How does a nanobody hold on to a surface where exposed hydrocarbon lies among charged groups? The target, an AAA family ATPase from Pseudomonas, poses that problem at a site built from strands, helices and loops. Its aliphatic side chains offer nonpolar surface to bury, while the neighbouring acids and bases need either water or a polar partner.

Target sequence: MHIGIFGLSGAGKTTATKWLACNNLNYVAISASQLIKEYGGVIEYEKLGKKCISSNQDALVMAYEKFKSTHPNTLIELHSIIESEHDVVDIDIRILRELDIDAAFFIAIEPHELGRRRRSDVTKKRKIVCDSELKALQLRAIDVCQAALGDKLRIVDSVFAAAEIEKFITSTSRP

Starting nanobody (VHH): EVQLVESGGGLVQAGGSLRLSCVASGIDANLDSMAWYRQPPGNERDWVATILDDKIAYADSVKGRFTVSRDNAKNTLYLQMNSLEPEDTATYYCWDVSDMIWGQGTLVTVSS

Modelled complex:
């Protein structure tokens, strides 16, 4: 079972995935950036011989395919939008589909709480935005996931997210 | 200040039908991004369906039996439930995803 965990930066994806992996030892938690670091050298070596691919998104798809080949159950932390200091870019719907995940959860967080968490995080160079802009940004991120994933997508309240995802995991693991 | 009120729950025999309503009220209330959830007795909340603008998704357990619709003139979201089973017994909640607001729920009991 391969499960995508989506949400804006600061929504609690890492906390949820770590808790789930600790309580469901047959699952391995991974993030897109960690996955690329772990498998990037192998992918770049192959591309060097073929000479043709420079897209980080295509590299992520290949790395995750290799990761899935040795890990039957995964929780992958993903973004559906990329936020920088100056721009917001949607992830290509094709890339999200090519990851070939079985189920997806978008962790929705109350915009004021997200703003509070982001203001206390001094390590990021994001533009500081108001609660209404965070609300709009979250809806945009959800729309990208819905377009890519359709019926595989469930939107969960951050307050209940870990419990709801665990209930899904245990119900689909029945013999 | 959005508020959601569910209604239409009750007792029904297996194989029967019910229609739930969720009325949204308050300044700037709308039904653009909504979900239905249910909580079986003694269990966690289960996703039932999501409606995002014109796109609707259903949980596998209800697909083909349940239908989401909305009437924007009445600010009302509907859940039509057909071919009800005892396993559908739950408190049903509507959720405004954009404002992160939950209704108080309406109880559905399906007898065998």
């Amino acid at each position: 079972m391969h499960i995508g965990i989506f949400g804006l930066s600061g929504a609690g994806k890492t906390t949820a995935t770590k808790w789930l992996a600790c309580n469901n030892l047959n699952y391995v938690a991974i993030s897109a950036s960690q996955l690329i670091k772990e498998y990037g050298g192998v992918i770049e070596y192959e591309k060097l011989g073929k000479k043709c691919i420079s897209s980080n998104q295509d590299a992520l798809v290949m790395a995750y395919e290799k990761f899935k080949s040795t890990h039957p159950n995964t929780l992958i932390e993903l973004h559906s939008i990329i936020e920088s200091e100056h721009d917001v870019v949607d992830i290509d719907i094709r890339i999200l589909r090519e990851l070939d995940i079985d189920a997806a959860f978008f962790i929705a967080i109350e915009p004021h709480e997200l703003g509070r968490r982001r203001r206390s995080d001094v390590t990021k160079k994001r533009k500081i935005v108001c609660d209404s802009e965070l609300k709009a940004l979250q809806l945009r991120a959800i729309d990208v996931c819905q377009a890519a994933l359709g019926d595989k997508l469930r939107i969960v309240d951050s307050v209940f997210a870990a419990a709801e995802i665990e209930k899904f995991i245990t119900s689909t693991s029945r013999p | 200040e959005v508020q959601l009120v569910e209604s239409g729950g009750g007792l029904v025999q297996a194989g029967g039908s019910l229609r739930l309503s969720c009325v949204a009220s308050g300044i700037d209330a709308n039904l653009d991004s909504m979900a239905w959830y249910r909580q079986p007795p003694g269990n966690e909340r289960d996703w039932v369906a999501t409606i995002l603008d014109d796109k609707i998704a259903y949980a596998d357990s209800v697909k083909g039996r349940f239908t989401v619709s909305r009437d924007n003139a009445k600010n009302t979201l509907y859940l039509q439930m057909n071919s009800l089973e005892p396993e559908d017994t739950a408190t049903y909640y509507c959720w405004d995803v954009s404002d992160m607001i939950w209704g108080q729920g309406t109880l559905v009991t399906v007898s065998s």

All structures and outcomes here are computed predictions, and none is measured. Numbering is sequential along each chain and follows no antibody scheme.

In the starting model, the binder's CDR3 lays Trp95 across target Ala108, Ile155, Val156 and Asp157, while CDR2 sets Leu52 against target Ile142, Gln146 and Ile155. Binder Asp46, Lys63 and Asp99 form salt bridges with target Lys167, Asp151 and Lys135, respectively. Each trial replaces binder residues in the baseline, the best design so far.

## Trial 1: Positions 97 and 100

If Val97→Ile and Met100→Ile are introduced in CDR3, the predicted verdict for binding is improvement. Val97 only grazes target Ile142 and Ile155, whereas Ile97, one carbon larger, rests against Ile155. Ile100 keeps methionine's contacts with target Ala108, Ile109 and Glu110 but leaves Asp157. Fuller nonpolar packing and a less flexible side chain may both help. Both replacements enter the baseline.

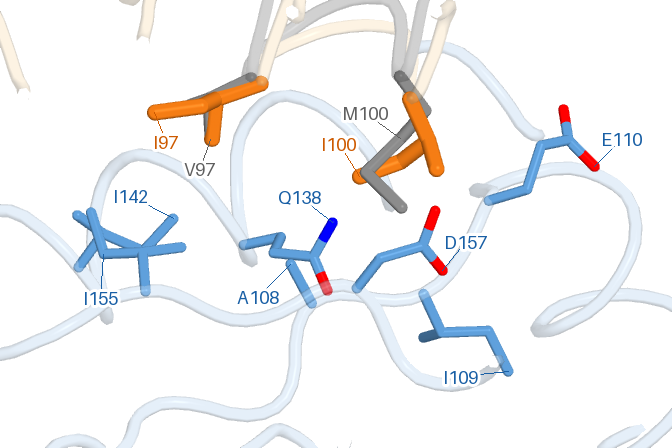
Met100→Ile and Val97→Ile, with old side chains gray, new ones orange, and target residues including Ala108, Ile109 and Ile155 blue. Here and below, any dashes link polar atoms that lie close in one sampled model; the text counts only contacts that most of the models share.

## Trial 2: Positions 52 and 97

Our model suggests that Leu52→Phe with Ile97→Met greatly hinders recognition of the target. Phe52 retains leucine's partners and adds target Asp143, and Met97 still meets target Ile155. However, binder Tyr37 loses its hydrogen bond to the Ile155 backbone, so the new shapes may shift how the nanobody sits. The baseline stands.

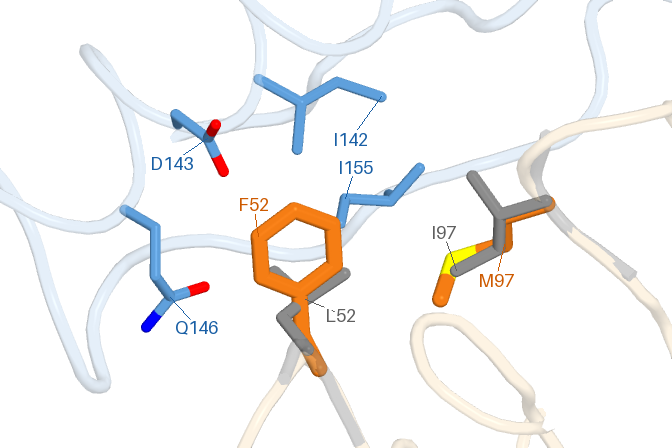
Leu52→Phe and Ile97→Met beside target Ile142, Asp143, Gln146 and Ile155.

## Trial 3: Positions 98 and 99

Bottom line on Ser98→Arg with Asp99→Thr in CDR3: much poorer predicted binding. In the baseline, Ser98 lies against target Leu139 and Asp99 pairs with target Lys135. The variant cannot be placed reliably, so its contacts are unknown. Removing an acid while adding a base near that lysine plausibly turns attraction into repulsion. Neither replacement is kept.

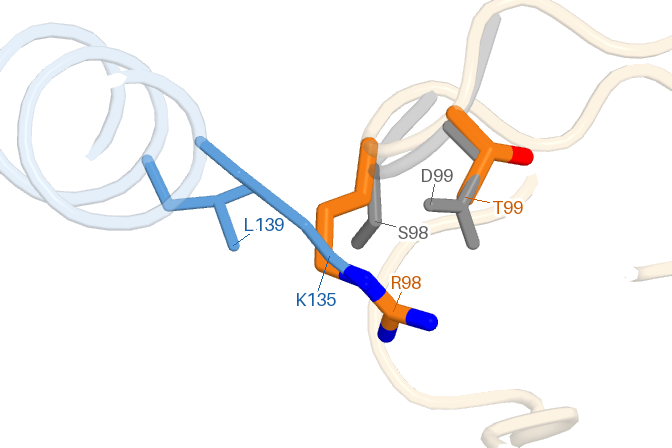
Ser98→Arg and Asp99→Thr, laid onto the earlier design's pose, near target Lys135 and Leu139.

## Trial 4: Positions 50 and 98

Against the baseline, the variant with Thr50→Ala and Ser98→Leu is judged far worse in modelled binding. Thr50 in CDR2 ordinarily brushes target Ile155, and Ser98 meets target Leu139. Leucine might seem a natural partner for another leucine, yet no dependable complex emerges. Crowding at 98 is possible, as is a structural role for Thr50. Both replacements are dropped.

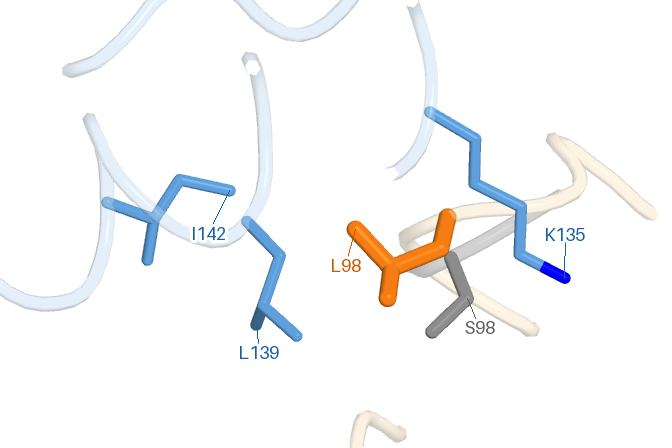
Ser98→Leu near target Lys135, Leu139 and Ile142.

## Trial 5: Positions 55 and 98

With Lys55→Asn and Ser98→Gly, predicted engagement of the target intensifies. In CDR2, Asn55 settles against target Gln146, which lysine hardly reaches. Gly98 only skims target Pro111, Lys135 and Leu139, but binder Asp99 now lies against Lys135 as well as pairing with its charge. Glycine may let the loop draw closer, and the short amide may suit glutamine. Both replacements carry forward.

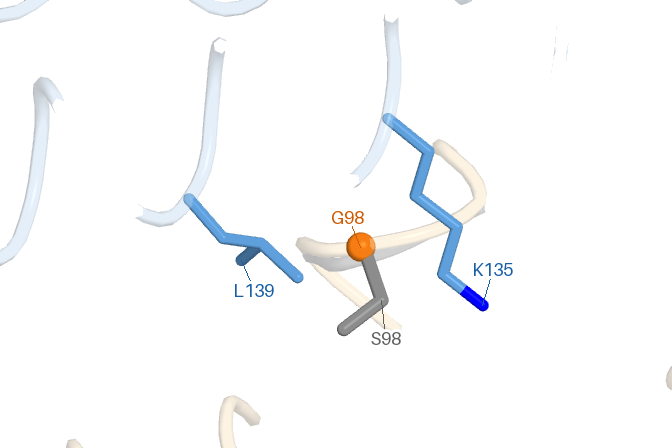
Ser98→Gly beside target Lys135 and Leu139.

## Trial 6: Positions 97 and 98

If Ile97→Pro and Gly98→Asn are introduced, the computed verdict for binding is severe impairment. The model finds no trustworthy arrangement for the complex. Proline removes the side chain that covers target Ile155 and restricts the backbone, while asparagine adds bulk near target Leu139, so the pair may distort CDR3. The baseline is unchanged.

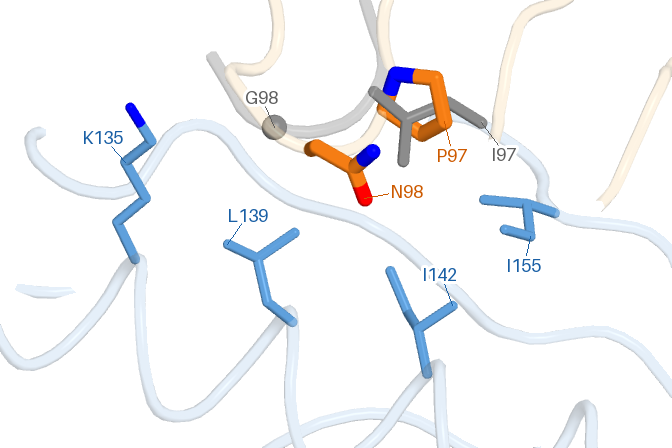
Gly98→Asn and Ile97→Pro with target Lys135, Leu139, Ile142 and Ile155.

## Trial 7: Positions 52 and 98

Our model suggests that Leu52→Ile with Gly98→Arg hinders recognition of the target. Ile52 holds target Ile155 but gives up Ile142 and Gln146. Arg98 reaches target Leu139 and Lys135, bringing two positive charges together, and binder Asp99 loses its packing against that lysine. Repulsion is a reasonable suspect, though this trial cannot separate the two replacements. Neither is adopted.

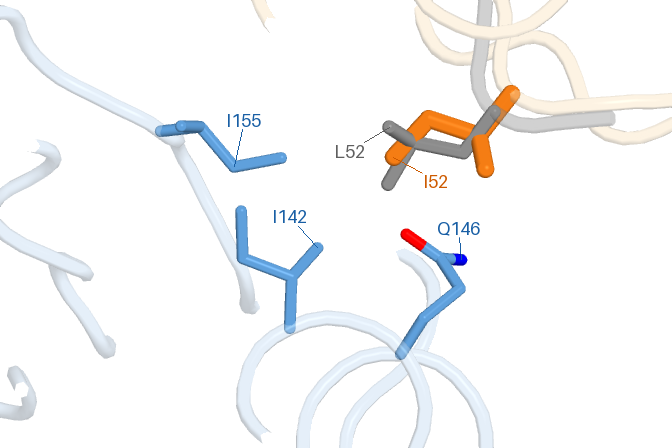
Leu52→Ile beside target Ile142, Gln146 and Ile155.

## Trial 8: Positions 52, 97, 99 and 100

Bottom line on Leu52→Ala, Ile97→Val, Asp99→Ala and Ile100→Met: binding is expected to be far poorer. Together they trim the side chain facing target Ile142 and Gln146, remove the charge paired with target Lys135, and undo trial 1. The variant's position on the target is uncertain, perhaps because several supports go at once. The baseline remains.

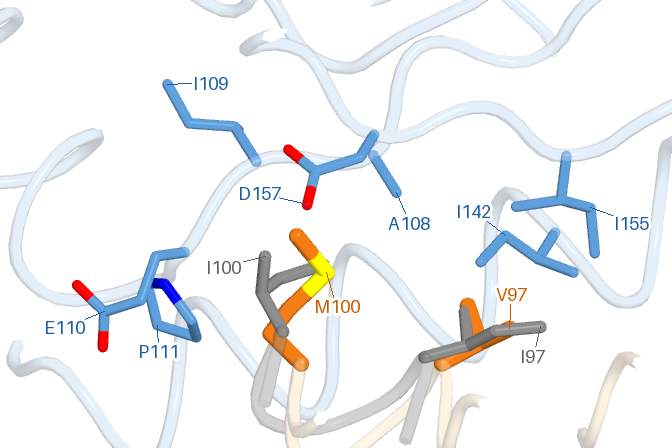
Ile100→Met and Ile97→Val near target Ala108, Ile109, Glu110 and Ile155.

## Trial 9: Positions 33 and 100

The variant with Ser33→Trp and Ile100→Leu is compared with the baseline, and its predicted binding is judged worse. In CDR1, Trp33 turns a glancing contact with target Leu139 into packing on Leu139, Ile142 and Asp143. Leu100, however, loses target Glu110, and binder Leu52, Trp95 and Asp99 lose packing against target Ile142, Ala108 and Lys135, respectively. The large ring may gain its contacts at its neighbours' expense. Neither replacement stays.

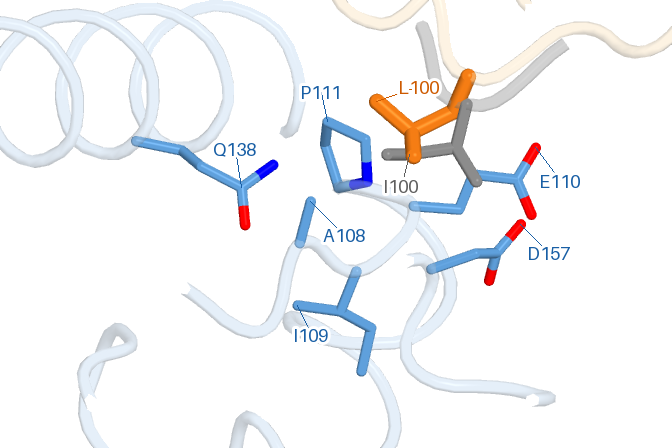
Ile100→Leu among target Ala108, Ile109, Glu110 and Pro111.

## Trial 10: Positions 95 and 100

With Trp95→Phe and Ile100→Phe, modelled engagement of the target wanes sharply. No reliable geometry is available for the new rings. Phenylalanine offers less surface than tryptophan to the target strand from Ile155 to Asp157, and needs more room than isoleucine beside target Ala108 to Glu110. Either mismatch could matter, and the baseline holds.

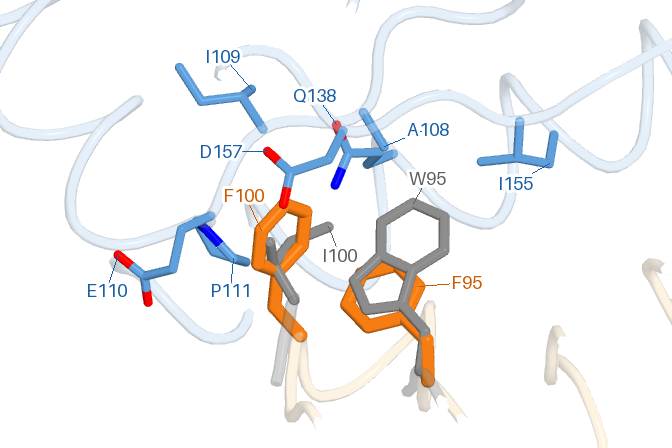
Ile100→Phe and Trp95→Phe with target Ala108, Glu110, Ile155 and Asp157.

## Trial 11: Positions 28, 31, 33 and 57

If Asp28→Gly, Leu31→Val and Ser33→Ala in CDR1 are introduced with Ala57→Thr in CDR2, the predicted verdict for binding is improvement. Thr57 rests on target Asp151, where alanine makes no lasting contact. Gly28 comes just within reach of target Lys135, Val31 stays off the interface, and Ala33 grazes target Leu139 as serine does. Binder Arg45 and Trp102 lose packing against target Phe160 and Asp157, respectively. The gain could come from threonine's contact or from a reshaped CDR1. All four replacements join the baseline.

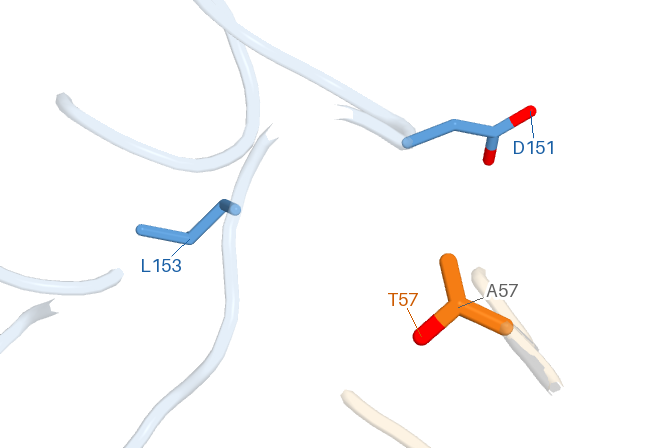
Ala57→Thr beside target Asp151 and Leu153.

## Trial 12: Positions 52 and 100

Our model suggests that Leu52→Pro with Ile100→Val strongly hinders recognition of the target. Pro52 keeps target Gln146 but loses Ile142 and Ile155, and binder Asn55 slips off Gln146. Val100 retains isoleucine's partners and adds target Asp157, while the two framework contacts lost in trial 11 return. The losses cluster in CDR2, making proline the likelier cause. Both replacements are set aside.

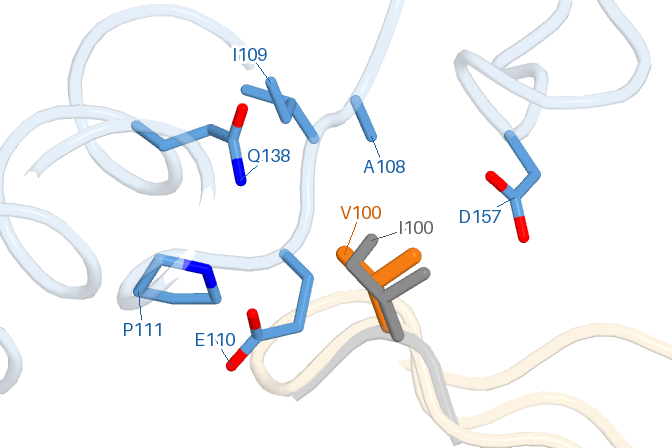
Ile100→Val near target Ala108, Ile109, Glu110 and Asp157.

## Trial 13: Positions 52 and 98

Bottom line on Leu52→Gln with Gly98→Tyr: poorer computed binding. Polar Gln52 meets target Gln146 but leaves both target isoleucines. Tyr98 lies on target Leu139, while binder Asn55 and Asp99 lose packing against target Gln146 and Lys135. Binder Arg45 gains a backbone hydrogen bond to target Lys167, and binder Asp53 no longer sits close to the like charge of target Asp143, but these apparently do not compensate. The baseline stands.

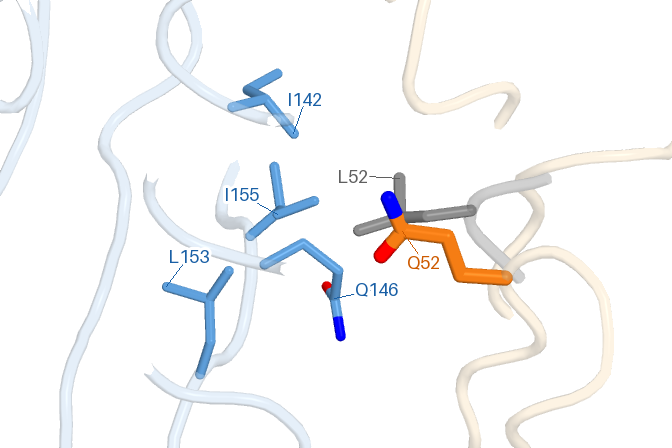
Leu52→Gln with target Ile142, Gln146, Leu153 and Ile155.

## Trial 14: Positions 95, 97, 99 and 100

Against the baseline, the variant with Trp95→Tyr, Ile97→Phe, Asp99→Glu and Ile100→Met is judged far worse in predicted binding. The original residues cover the target around Ile155 and Ala108 and pair with Lys135, whereas their successors cannot be located with confidence. Each replacement preserves aromatic, nonpolar or acidic character, which suggests that CDR3 also depends on shape and length. None is kept.

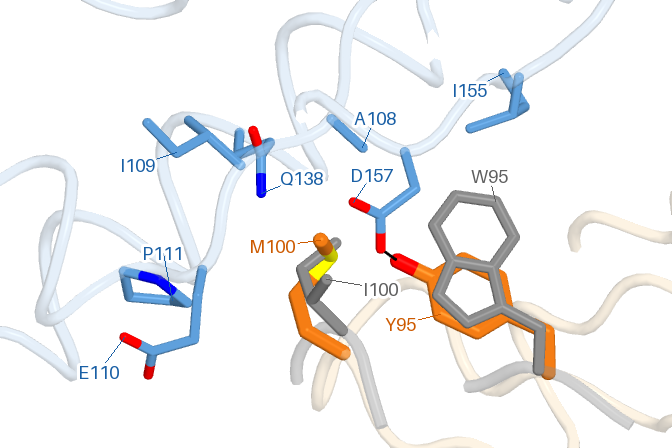
Ile100→Met and Trp95→Tyr near target Ala108, Glu110, Ile155 and Asp157.

## Trial 15: Positions 52 and 98

With Leu52→Ile and Gly98→Ser, predicted engagement of the target persists about unchanged. Ile52 again keeps only target Ile155, and Ser98 meets target Leu139. Binder Asp99 loses packing against target Lys135, while binder Arg45 gains contact with target Phe160 and a backbone hydrogen bond to Lys167. This points to arginine as the main liability in trial 7, although the two baselines differ. Neither replacement is adopted.

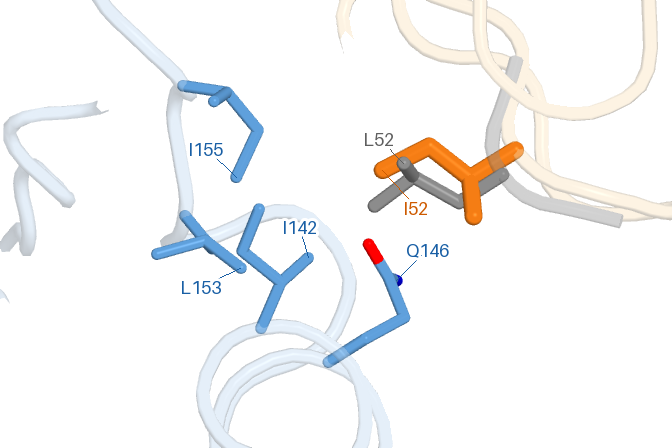
Leu52→Ile among target Ile142, Gln146, Leu153 and Ile155.

## Trial 16: Positions 33, 50, 52 and 95

If Ala33→Glu, Thr50→Arg, Leu52→Ile and Trp95→Gln are introduced, the expected verdict for binding is severe impairment. The complex is too uncertain to show new contacts. Charges arrive at positions bordering nonpolar target Leu139 and Ile155, and the broad ring over the target strand disappears. These seem likelier causes than Ile52, which trial 15 tolerates. The baseline is retained.

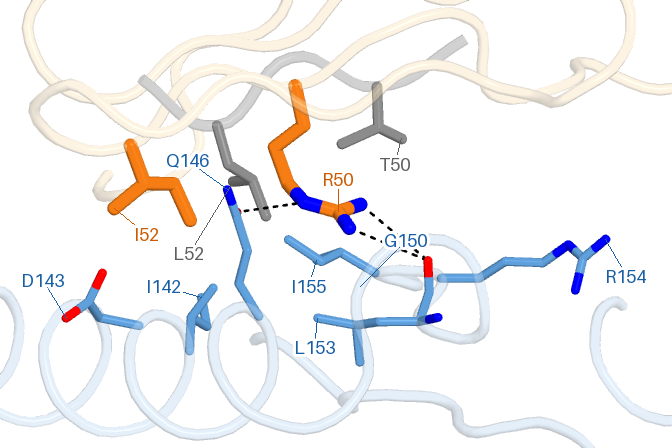
Leu52→Ile and Thr50→Arg near target Ile142, Gln146, Arg154 and Ile155.

## The resulting design

The best design is the one from trial 11, predicted to bind far better than the start and modelled with a confident interface. It carries Asp28→Gly, Leu31→Val, Ser33→Ala, Lys55→Asn, Ala57→Thr, Val97→Ile, Ser98→Gly and Met100→Ile.

Final sequence: EVQLVESGGGLVQAGGSLRLSCVASGIGANVDAMAWYRQPPGNERDWVATILDDNITYADSVKGRFTVSRDNAKNTLYLQMNSLEPEDTATYYCWDIGDIIWGQGTLVTVSS

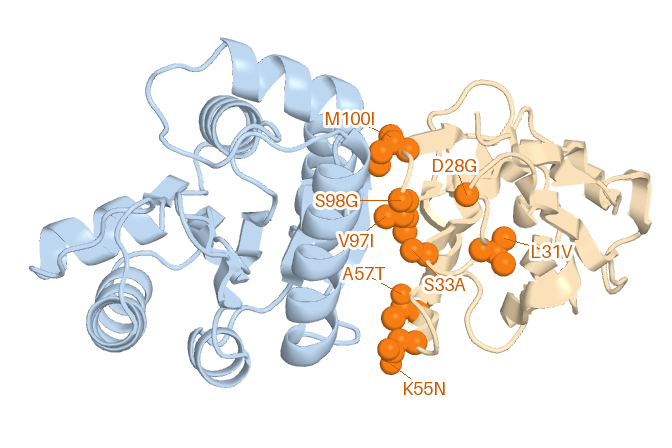
The whole final complex, with the target pale blue, the binder pale orange and side chains that differ from the start as orange spheres.

## What this target wants

The predictions favor a closely fitted nonpolar core around target Ile155, supplied by binder Trp95, Ile97 and Leu52, with Ile100 covering target Ala108 to Glu110. Isoleucine can also serve at 52. Around this core they favor Asp99 opposite target Lys135, glycine or serine at 98, and modest polar side chains, Asn55 and Thr57, against target Gln146 and Asp151.

The binder framework, never varied here, completes the modelled interface. Tyr37 hydrogen bonds to target Glu164, Asp46 pairs with target Lys167, Trp47 lies on target Arg154, and Trp102 engages target Asp157 and Phe160.

Because replacements always come in groups, individual liabilities remain inferences. The predictions disfavor designs that replace Trp95 or Asp99, put proline at 52 or 97, move away from a branched aliphatic side chain at 52, or add bulk or charge at 33 or 50. They also disfavor anything tried at 98 that is larger than serine, including a positive charge beside target Lys135.